The target is a bacteriophage CI repressor N-terminal domain-containing protein from Corynebacterium.

Target sequence, whose residues carry no prefix below: MAFPLAPRDAFPDWPDIDPTGLPEAYARAWTLRDNLTRTIERFIANGWASSQSDFANRCGVSHSALSTWLSGSKWPATWLVQRVEYATQAPLWPRQVAAKTDRRPLGGDYDFPPLEHERG

Starting antibody Fv, with heavy (H:) and light (L:) chains each numbered sequentially: VH: QVQLVQSGAEVKKPGASVKVSCKASGYTFTDYDIHWVRQAPGQGLEWMGYILPSNGDTKYAQNFQDRVTMTRDTSISTAYMELSRLRSDDTAVYYCARDIDDDEITGFEYWGQGTTVTVSS VL: DIVMSQSPSSLSASVGDRVTITCKSSQSLYMFFTGKNNLAWYQQKPGKSPKLLIYWASTRASGVPDRFSGSGSGTDFTLTISSLQPEDFATYYCQQNDDTSTFGQGTKLEIK

Predicted complex (target, then binder):
């Protein structure tokens, strides 16, 4: 059994939903998708790409990979997100890690769990 | 085992339309583009366009733009190519094809068996 | 609107020969952000669907024998069969994949 469910499988109205109150992974996936949509719109408007399919091609990602990411029918691979960021030089990953009570910018104030090698 | 199985041969008169089906199995249909390629007798391969099964978006080769319609039915994992206003030079084998990878642009690893369309008066 | 030109249009060779087929695109196929050239090679035997041999200019598809290799970058690409076998009688096509796709006109390889 696959866990977690793809966003559209978990929330049938995805992406036309209010992301506040969603589980953290889905809320951040929603923001990631929203950043992607705005980036695609901007890069078509400025002539970098002629269409969504041309945008995918210029980033070196398949048309279906971009489509399934936008619809939420599939989780995007992390390398796919990073490739699109590299190709466009536009940030897609949410800039902030959501605090349990707040969405403030990362400034070193968050109490992260140590990484394995940081402990040692 | 990925399979693309196409509808049977068609004989048509000039001016008619033909609709070829391509049923996919062995993979998640909405994860991959479906391309259509034709080959006239004794000729090379000619790309016609693609459809994204996830949302139905299409891209057509320029010389087919005004005559081709590609659709899909995700409930039965089937893509369709319809070519209208047929001419005798549309006589060809029509293939559907799918890429290796769902995330990167690679090459067409999987092909349907081909559908022969004959246009004769 | 990328034009793909193959040469030669046909050739004859003997079993064991080294065979070279070239493909030239009207525009560069190099994708800076992936480091790949979006160029594929296919083999097609009479009455059969095409079979993918090479993608990204030089990567062999699964199950393709080592005697097939691809090289080149940008606009100039080569398919090499290092030691021709009787089963290699076929027509070979190059293909570019951009937002659209284009095949070369084909090279018919006859084995004597």
């Amino acid at each position: 059994m696959a866990f977690p469910l793809a966003p559209r499988d978990a929330f049938p109205d995805w992406p036309d939903i209010d992301p506040t109150g969603l589980p953290e992974a889905y809320a951040r996936a929603w923001t990631l998708r929203d950043n992607l949509t705005r980036t695609i719109e901007r890069f078509i408007a400025n002539g970098w790409a002629s269409s969504q399919s041309d945008f995918a091609n210029r980033c070196g990602v398949s048309h279906s990979a971009l489509s399934t990411w936008l619809s939420g029918s599939k989780w995007p691979a992390t390398w796919l997100v990073q490739r699109v960021e590299y190709a466009t030089q536009a940030p897609l990953w949410p800039r902030q890690v959501a605090a349990k009570t707040d969405r403030r910018p990362l400034g070193g104030d968050y109490d992260f769990p140590p990484l394995e090698h940081e402990r040692g | 085992q990925v399979q693309l199985v196409q509808s049977g041969a068609e004989v048509k008169k000039p001016g008619a339309s033909v609709k070829v089906s391509c049923k996919a199995s062995g993979y998640t249909f909405t994860d991959y583009d479906i391309h259509w390629v034709r080959q006239a007798p004794g000729q090379g391969l000619e790309w016609m366009g693609y459809i994204l099964p996830s949302n139905g978006d299409t891209k057509y080769a320029q010389n087919f733009q005004d005559r081709v319609t590609m659709t899909r039915d995700t409930s039965i994992s089937t893509a369709y190519m319809e070519l209208s206003r047929l001419r005798s030079d549309d006589t060809a084998v029509y293939y559907c094809a799918r890429d290796i990878d769902d995330d990167e642009i690679t090459g067409f690893e999987y092909w349907g068996q081909g559908t022969t369309v004959t246009v004769s008066s | 609107d990328i034009v793909m030109s193959q040469s030669p249009s046909s050739l004859s060779a003997s079993v064991g020969d080294r065979v070279t087929i070239t493909c030239k695109s009207s525009q560069s196929l190099y994708m800076f952000f992936t480091g790949k050239n979006n160029l594929a090679w296919y083999q097609q035997k009479p009455g059969k669907s095409p079979k993918l041999l090479i993608y990204w200019a030089s990567t062999r598809a699964s199950g393709v024998p080592d005697r097939f290799s691809g090289s080149g970058s940008g606009t100039d690409f080569t398919l090499t069969i290092s030691s021709l076998q009787p089963e290699d009688f076929a027509t070979y096509y190059c293909q570019q994949n951009d937002d659209t796709s284009t095949f070369g006109q084909g090279t018919k390889l006859e084995i004597k």

All structures and binding effects here are model predictions, so experiments might show something different.

## Design 1, in CDR-L1

L:Met31 rests against the target's Arg58. What does L:Met31Trp do?

Prediction: The design is expected to be a weaker binder than the start, which remains the running best. No reliable bound structure emerges, so the new contacts are unknown. A rigid indole may be harder to accommodate here than flexible methionine.

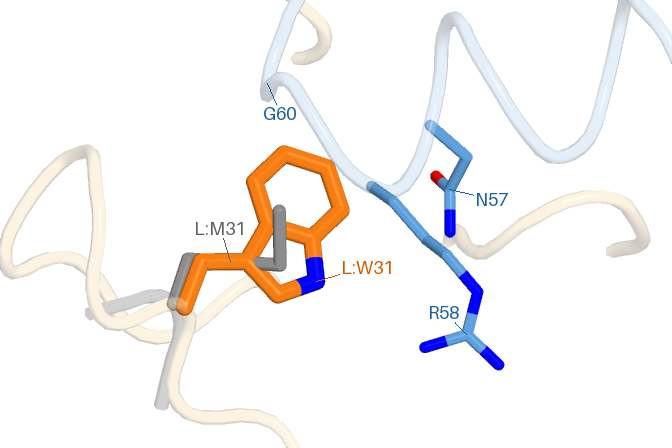
L:Met31Trp beside Asn57, Arg58 and Gly60, with the old side chain gray, the new one orange and target residues blue. Here and below, any dashes link polar atoms that lie close in one sampled model; the text follows the consensus of the predictions, so the two can differ.

## Design 2, in CDR-H3

H:Glu104 lies against Trp79 and forms a salt bridge with Arg83. How does H:Glu104Asp, with the same charge on a shorter side chain, compare?

Prediction: It is predicted to bind far worse than the start. Its placement on the target is uncertain, but aspartate plausibly lacks the length to lie along Trp79 and still reach Arg83.

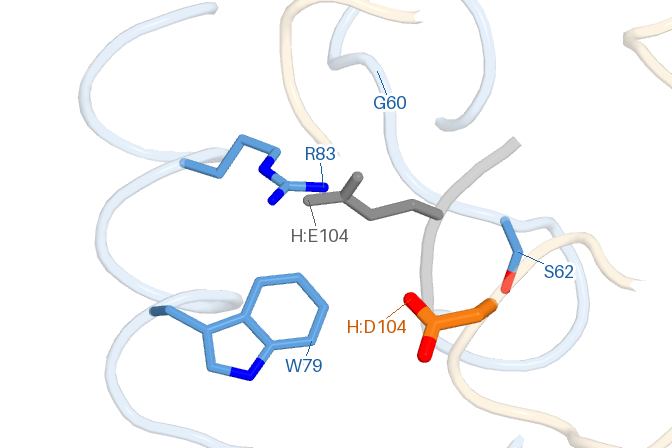
H:Glu104Asp with target residues Gly60, Ser62, Trp79 and Arg83.

## Design 3, in CDR-L1

What follows from L:Phe33Asn, which replaces a ring touching the helical residues Tyr86 and Ala87?

Prediction: By the score, this design is far inferior to the start. The complex cannot be modelled with confidence. A polar amide is probably a poor partner for an aromatic ring and a methyl group.

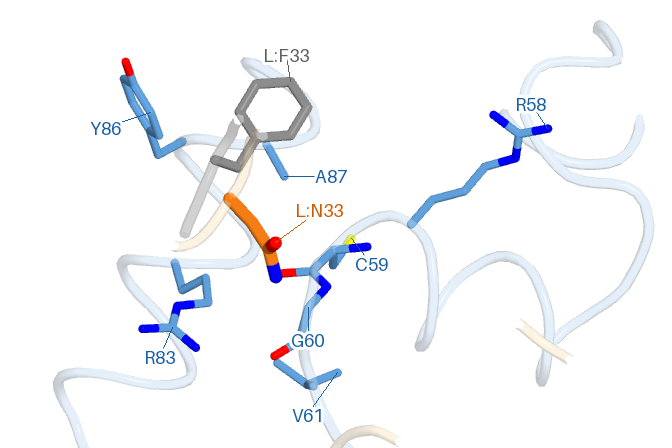
L:Phe33Asn laid onto the starting design's pose, near Arg83, Tyr86 and Ala87.

## Design 4, in CDR-H3

H:Asp102 makes a salt bridge with Lys74 and a hydrogen bond from its backbone to Ser62. How does H:Asp102Gln fare?

Prediction: Binding is predicted to be worse, and the start stays in place. There is no dependable structure to inspect, but neutral glutamine cannot keep the salt bridge, which is the likely cost.

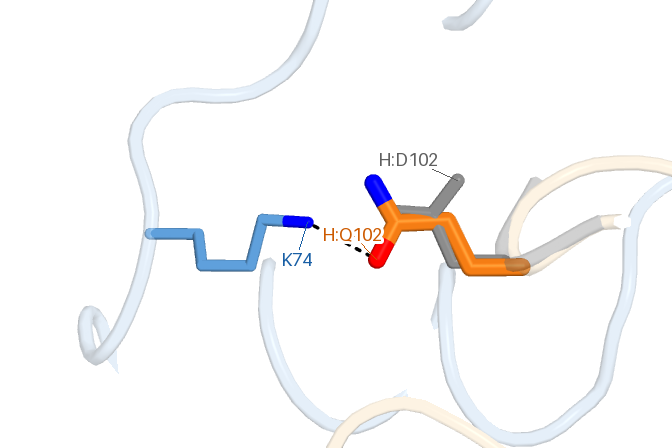
H:Asp102Gln next to the target's Lys74.

## Design 5, in CDR-H2 and CDR-H3

H:Tyr50 leans on His63 and hydrogen-bonds to it and to Ser53. H:Asp103 pairs with Lys74, touches Trp79 and bonds backbone to backbone with Ser62. What comes of H:Tyr50Asn + H:Asp103Met?

Prediction: The pair is inferior to the start by the score, and how it would sit on the target is unclear. Losing the ring, the charge or both could be responsible.

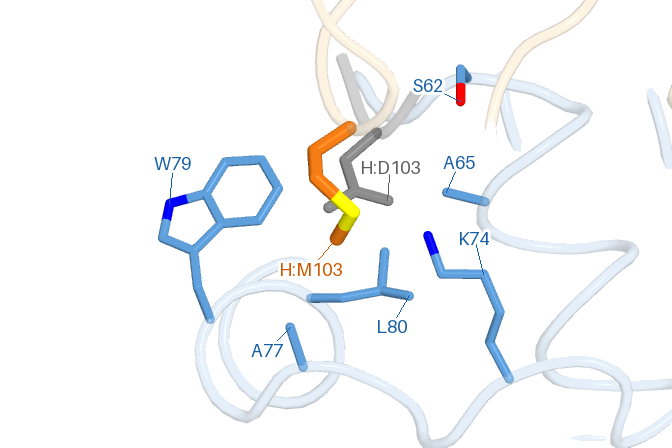
H:Asp103Met among Ser62, Ala65, Lys74 and Trp79.

## Design 6, in CDR-L1

L:Phe33 meets Tyr86 and Ala87 in the running best. What is the effect of L:Phe33Val?

Prediction: This design is predicted to bind far better and becomes the running best. Valine keeps both contacts and adds Arg83. Elsewhere, H:Ile105 and L:Met31 settle against Gly60, and L:Asp99 against Ser53. A compact nonpolar side chain seems to suit this patch while letting neighbouring loops come closer.

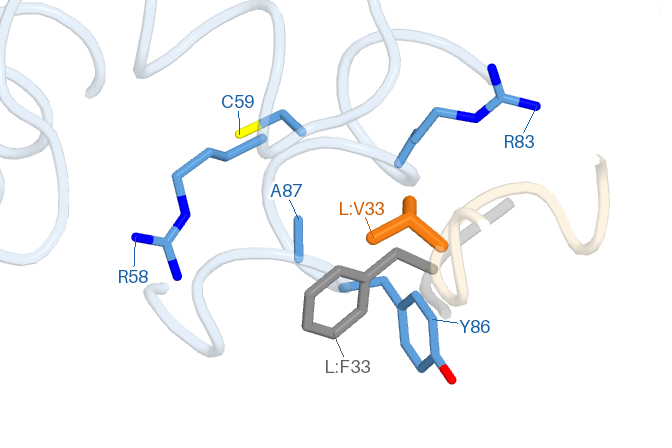
L:Phe33Val with Arg58, Cys59, Arg83, Tyr86 and Ala87.

## Design 7, in CDR-H1 and CDR-L3

H:Asp31 only grazes Ser64, Thr68 and Lys74. L:Asp99 hydrogen-bonds to Ser53, His63 and, through its backbone, Asn57, but lies near the like-charged Asp54. How does H:Asp31Thr + L:Asp99Ser compare?

Prediction: A weaker binder is expected, so neither change is kept. H:Thr31 contacts Thr68 and Lys74, while L:Ser99 just rests on Ser53. CDR-H3 gains backbone hydrogen bonds, but H:Asp33 loses its bonds to Ser64. The polar contacts lost may outweigh those gained.

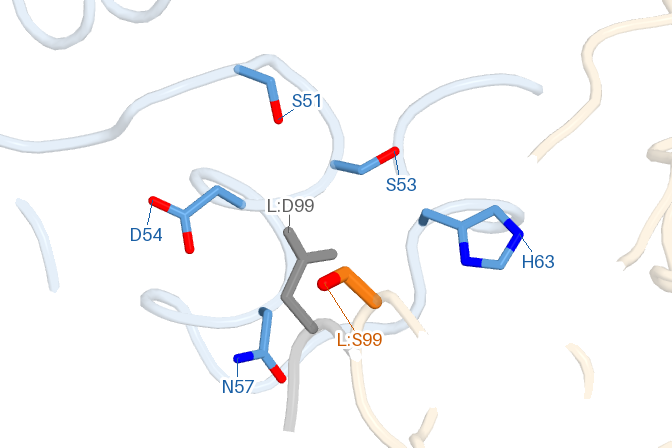
L:Asp99Ser near Ser53, Asp54, Asn57 and His63.

## Design 8, in CDR-L1

In the running best, L:Met31 touches Gly60. What happens with L:Met31Phe?

Prediction: The design is predicted to bind worse and is set aside. The ring reaches Asn57 and Gly60, but packing is lost between H:Ile105 and Gly60 and between L:Asp99 and Ser53. As may be true of tryptophan, a stiff aromatic group seems to crowd this spot.

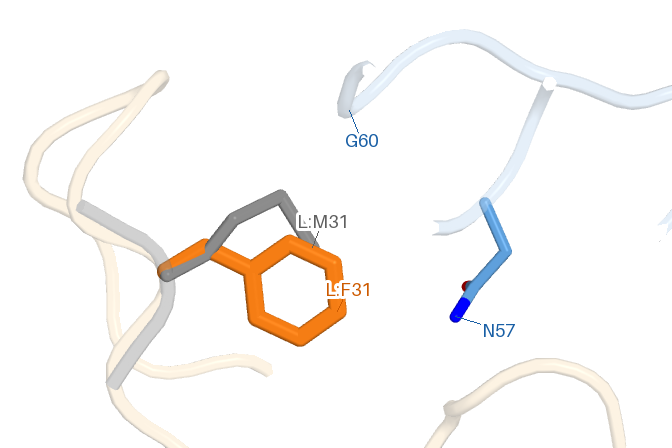
L:Met31Phe beside Asn57 and Gly60.

## Design 9, in CDR-H2

What does H:Asn55Tyr do at a position that hydrogen-bonds to Ser67?

Prediction: It is expected to give a far weaker binder than the running best. Tyrosine lies on Ser71 and makes no bond to Ser67, and H:Ser54 also switches from Ser67 to Ser71. H:Leu52 gains contact with Ser67, but H:Ile105 and L:Met31 leave Gly60. The large ring probably shifts the antibody's seating.

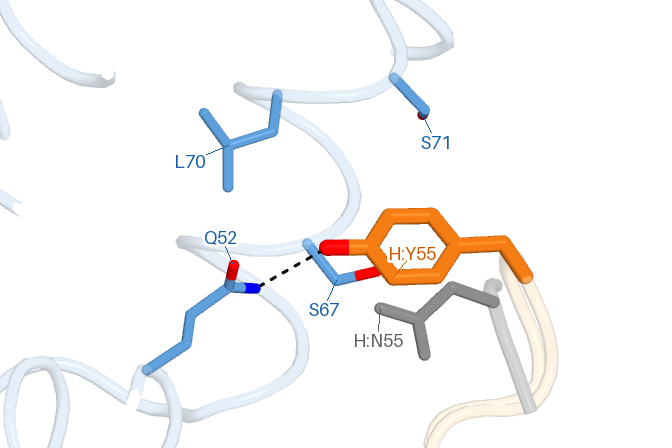
H:Asn55Tyr with Gln52, Ser67, Leu70 and Ser71.

## Design 10, in CDR-H1 and CDR-L3

H:Thr30 brushes Ser64 and Thr68, while L:Asp99 bonds to Ser53, Asn57 and His63. Where does H:Thr30Ile + L:Asp99Ala stand?

Prediction: It is inferior to the running best by the score. Both new residues make only faint contact, and H:Ile105, L:Phe32 and L:Thr34 come away from Gly60, Tyr86 and Arg83, respectively. The aspartate's missing hydrogen bonds are a plausible cause, though the paired changes leave that open.

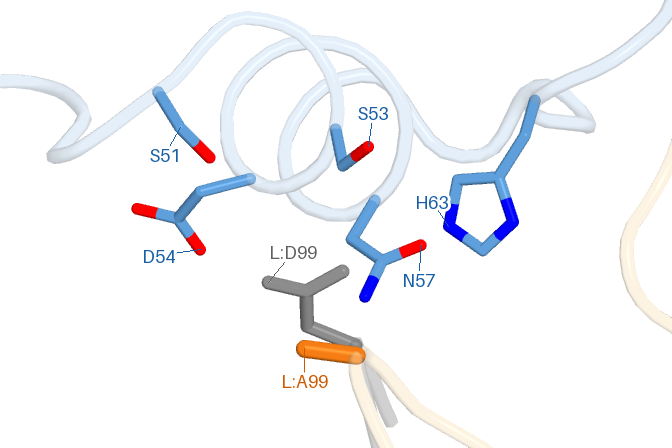
L:Asp99Ala near Ser53, Asp54, Asn57 and His63.

## Design 11, in CDR-H3

H:Ile105 nestles against Asn57, Gly60 and Val61. How does the design respond to H:Ile105Tyr?

Prediction: Worse binding is predicted, so isoleucine stays. Tyrosine instead contacts Ser62 and hydrogen-bonds to the backbone of His63, while H:Asp33 loses its bonds to Ser64. The longer side chain appears to give up a snug nonpolar fit and disturb the polar contacts next door.

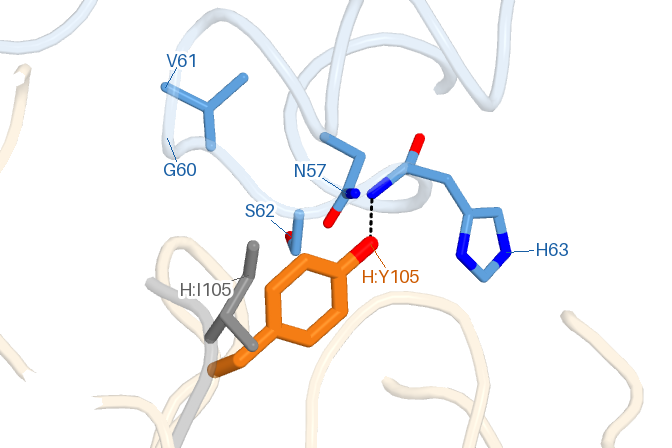
H:Ile105Tyr alongside Asn57, Gly60, Val61, Ser62 and His63.

## Design 12, in CDR-L1 and CDR-L3

L:Lys36 has no lasting contact with the target, and L:Asp98 hydrogen-bonds to Asn57. What results from L:Lys36Arg + L:Asp98Gly?

Prediction: Superior by the score, this design becomes the running best. L:Arg36 sits near the similarly positive Arg83, L:Gly98 only skims Asn57 and His63, and L:Asp99 loses its bond to His63. These contacts do not explain the gain, and neither change can be credited alone.

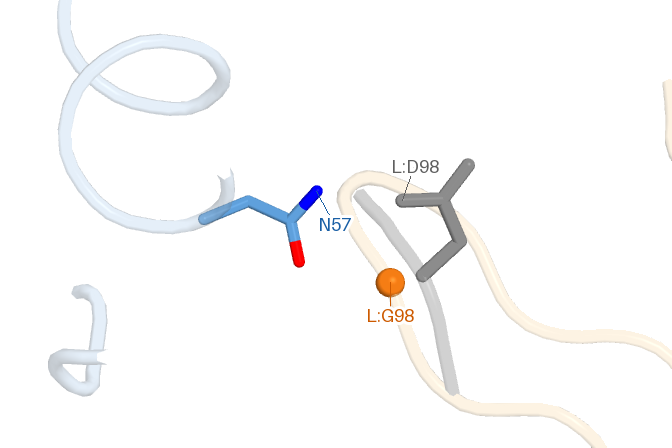
L:Asp98Gly next to the target's Asn57.

## Design 13, in CDR-H2

H:Ser54 forms a hydrogen bond with Ser67. What difference does H:Ser54Asp make?

Prediction: The result is expected to be a stronger binder and takes over as the running best. Aspartate bonds to Ser67, Ser71 and Ser73 and fits against Ser67 and Thr68. H:Lys59 gains a bond to Ser53, and L:Asp99 recovers its bond to His63. The carboxylate likely suits this cluster because serine hydroxyls can donate hydrogen bonds to either oxygen.

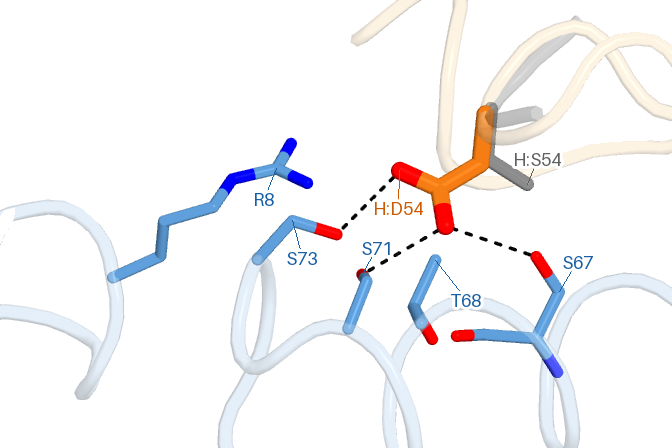
H:Ser54Asp with Arg8, Ser67, Thr68, Ser71 and Ser73.

## Design 14, in CDR-H3 and CDR-L1

H:Asp103 pairs with Lys74, touches Ala65 and Trp79, and shares a backbone bond with Ser62. L:Thr34 rests on Arg83. How does H:Asp103Leu + L:Thr34Arg fare?

Prediction: The pair is predicted to bind worse and is dropped. Leucine keeps the backbone bond and touches Ala77 and Trp79, but forfeits the salt bridge, although H:Asp31 now pairs with Lys74. L:Arg34 contacts Gly60 and Arg83, bringing positive charges together. Either change in charge could be the cost.

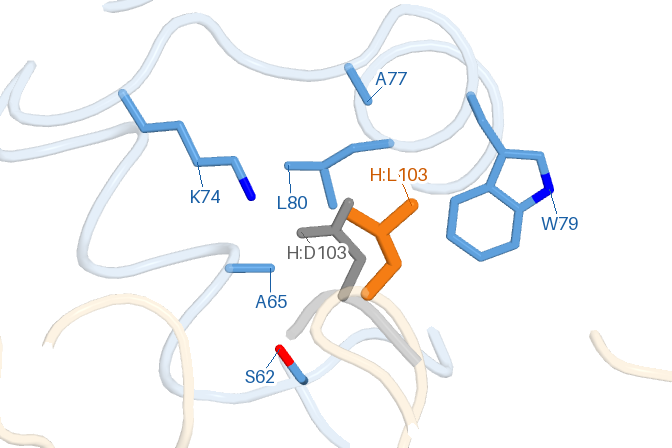
H:Asp103Leu among Ser62, Ala65, Lys74, Ala77 and Trp79.

## Design 15, in CDR-L3

L:Asp99 bonds to Ser53, Asn57 and His63 while pressing against the target's acidic Asp54. What does L:Asp99Gly do by itself?

Prediction: By the score it is inferior, and aspartate is retained. Glycine hardly reaches Asn57 and His63, and H:Tyr50 replaces H:Lys59 in bonding to Ser53. The aspartate's contacts seem worth more than any repulsion from Asp54, which also fits the serine and alanine designs.

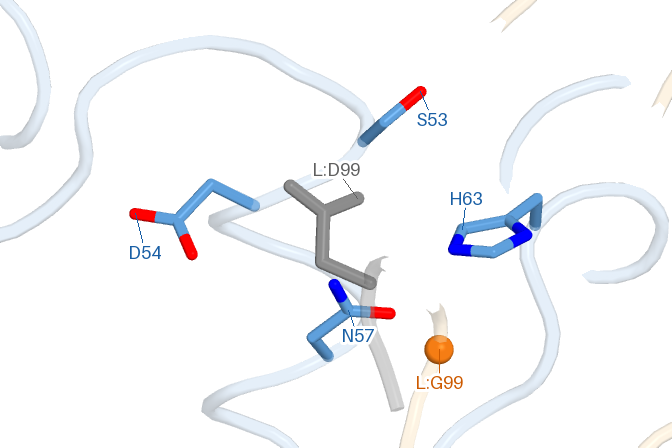
L:Asp99Gly near Ser53, Asp54, Asn57 and His63.

## Design 16, in CDR-L1

L:Val33 now sits against Arg83 and Ala87. How does L:Val33Leu, one carbon larger, compare?

Prediction: It is expected to be a weaker binder than the running best. Leucine touches Cys59, Tyr86 and Ala87 but not Arg83. L:Thr34 also leaves Arg83, and H:Ile105 lifts off Gly60 and Val61. As with phenylalanine, extra bulk may hold nearby residues away from the target.

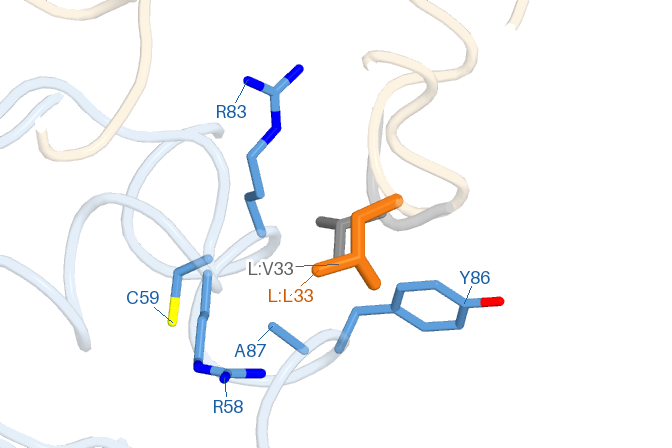
L:Val33Leu with Cys59, Arg83, Tyr86 and Ala87.

## What does this target want from a binder?

The best overall is design 13, which carries L:Phe33Val + L:Lys36Arg + L:Asp98Gly + H:Ser54Asp. It is predicted to bind far better than the start, and its interface is modelled with confidence.

Its sequence: VH: QVQLVQSGAEVKKPGASVKVSCKASGYTFTDYDIHWVRQAPGQGLEWMGYILPDNGDTKYAQNFQDRVTMTRDTSISTAYMELSRLRSDDTAVYYCARDIDDDEITGFEYWGQGTTVTVSS VL: DIVMSQSPSSLSASVGDRVTITCKSSQSLYMFVTGRNNLAWYQQKPGKSPKLLIYWASTRASGVPDRFSGSGSGTDFTLTISSLQPEDFATYYCQQNGDTSTFGQGTKLEIK

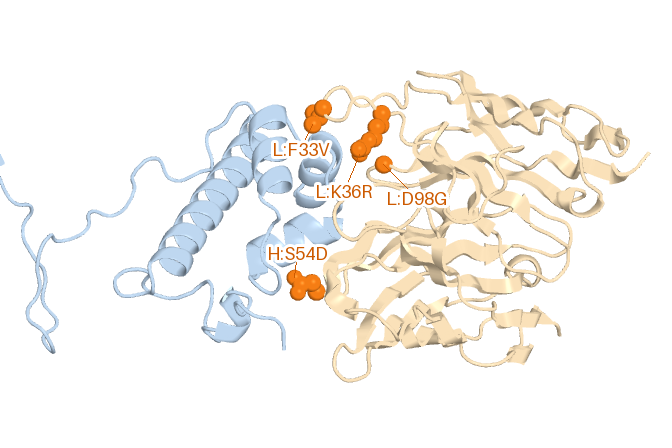
The whole final complex, with the target pale blue, the binder pale orange and side chains that differ from the start as orange spheres.

The predictions favor an acidic CDR-H3 facing the target's basic residues: H:Asp102 and H:Asp103 at Lys74, and the longer H:Glu104 at Trp79 and Arg83. The case for H:Asp103 is less direct, since it is only replaced alongside other changes.

Along the serine-rich surface, they favor compact hydrogen-bonding side chains: H:Asp54 and H:Asn55 around Ser67, and L:Asp99 at Ser53 and His63. H:Asp33 and H:Tyr50 complete the modelled network around His63 and Ser64. For packing, they favor modest nonpolar residues, above all L:Val33 against Arg83 and Ala87, along with L:Met31 at Arg58 and H:Ile105 at Gly60 and Val61. L:Arg36 and L:Gly98 are supported only as a pair.

The predictions argue against aromatic rings in place of L:Met31, H:Asn55 or H:Ile105, a bulkier or polar replacement for L:Val33, and shortening or neutralizing the acids that meet Lys74, Arg83 and Ser53.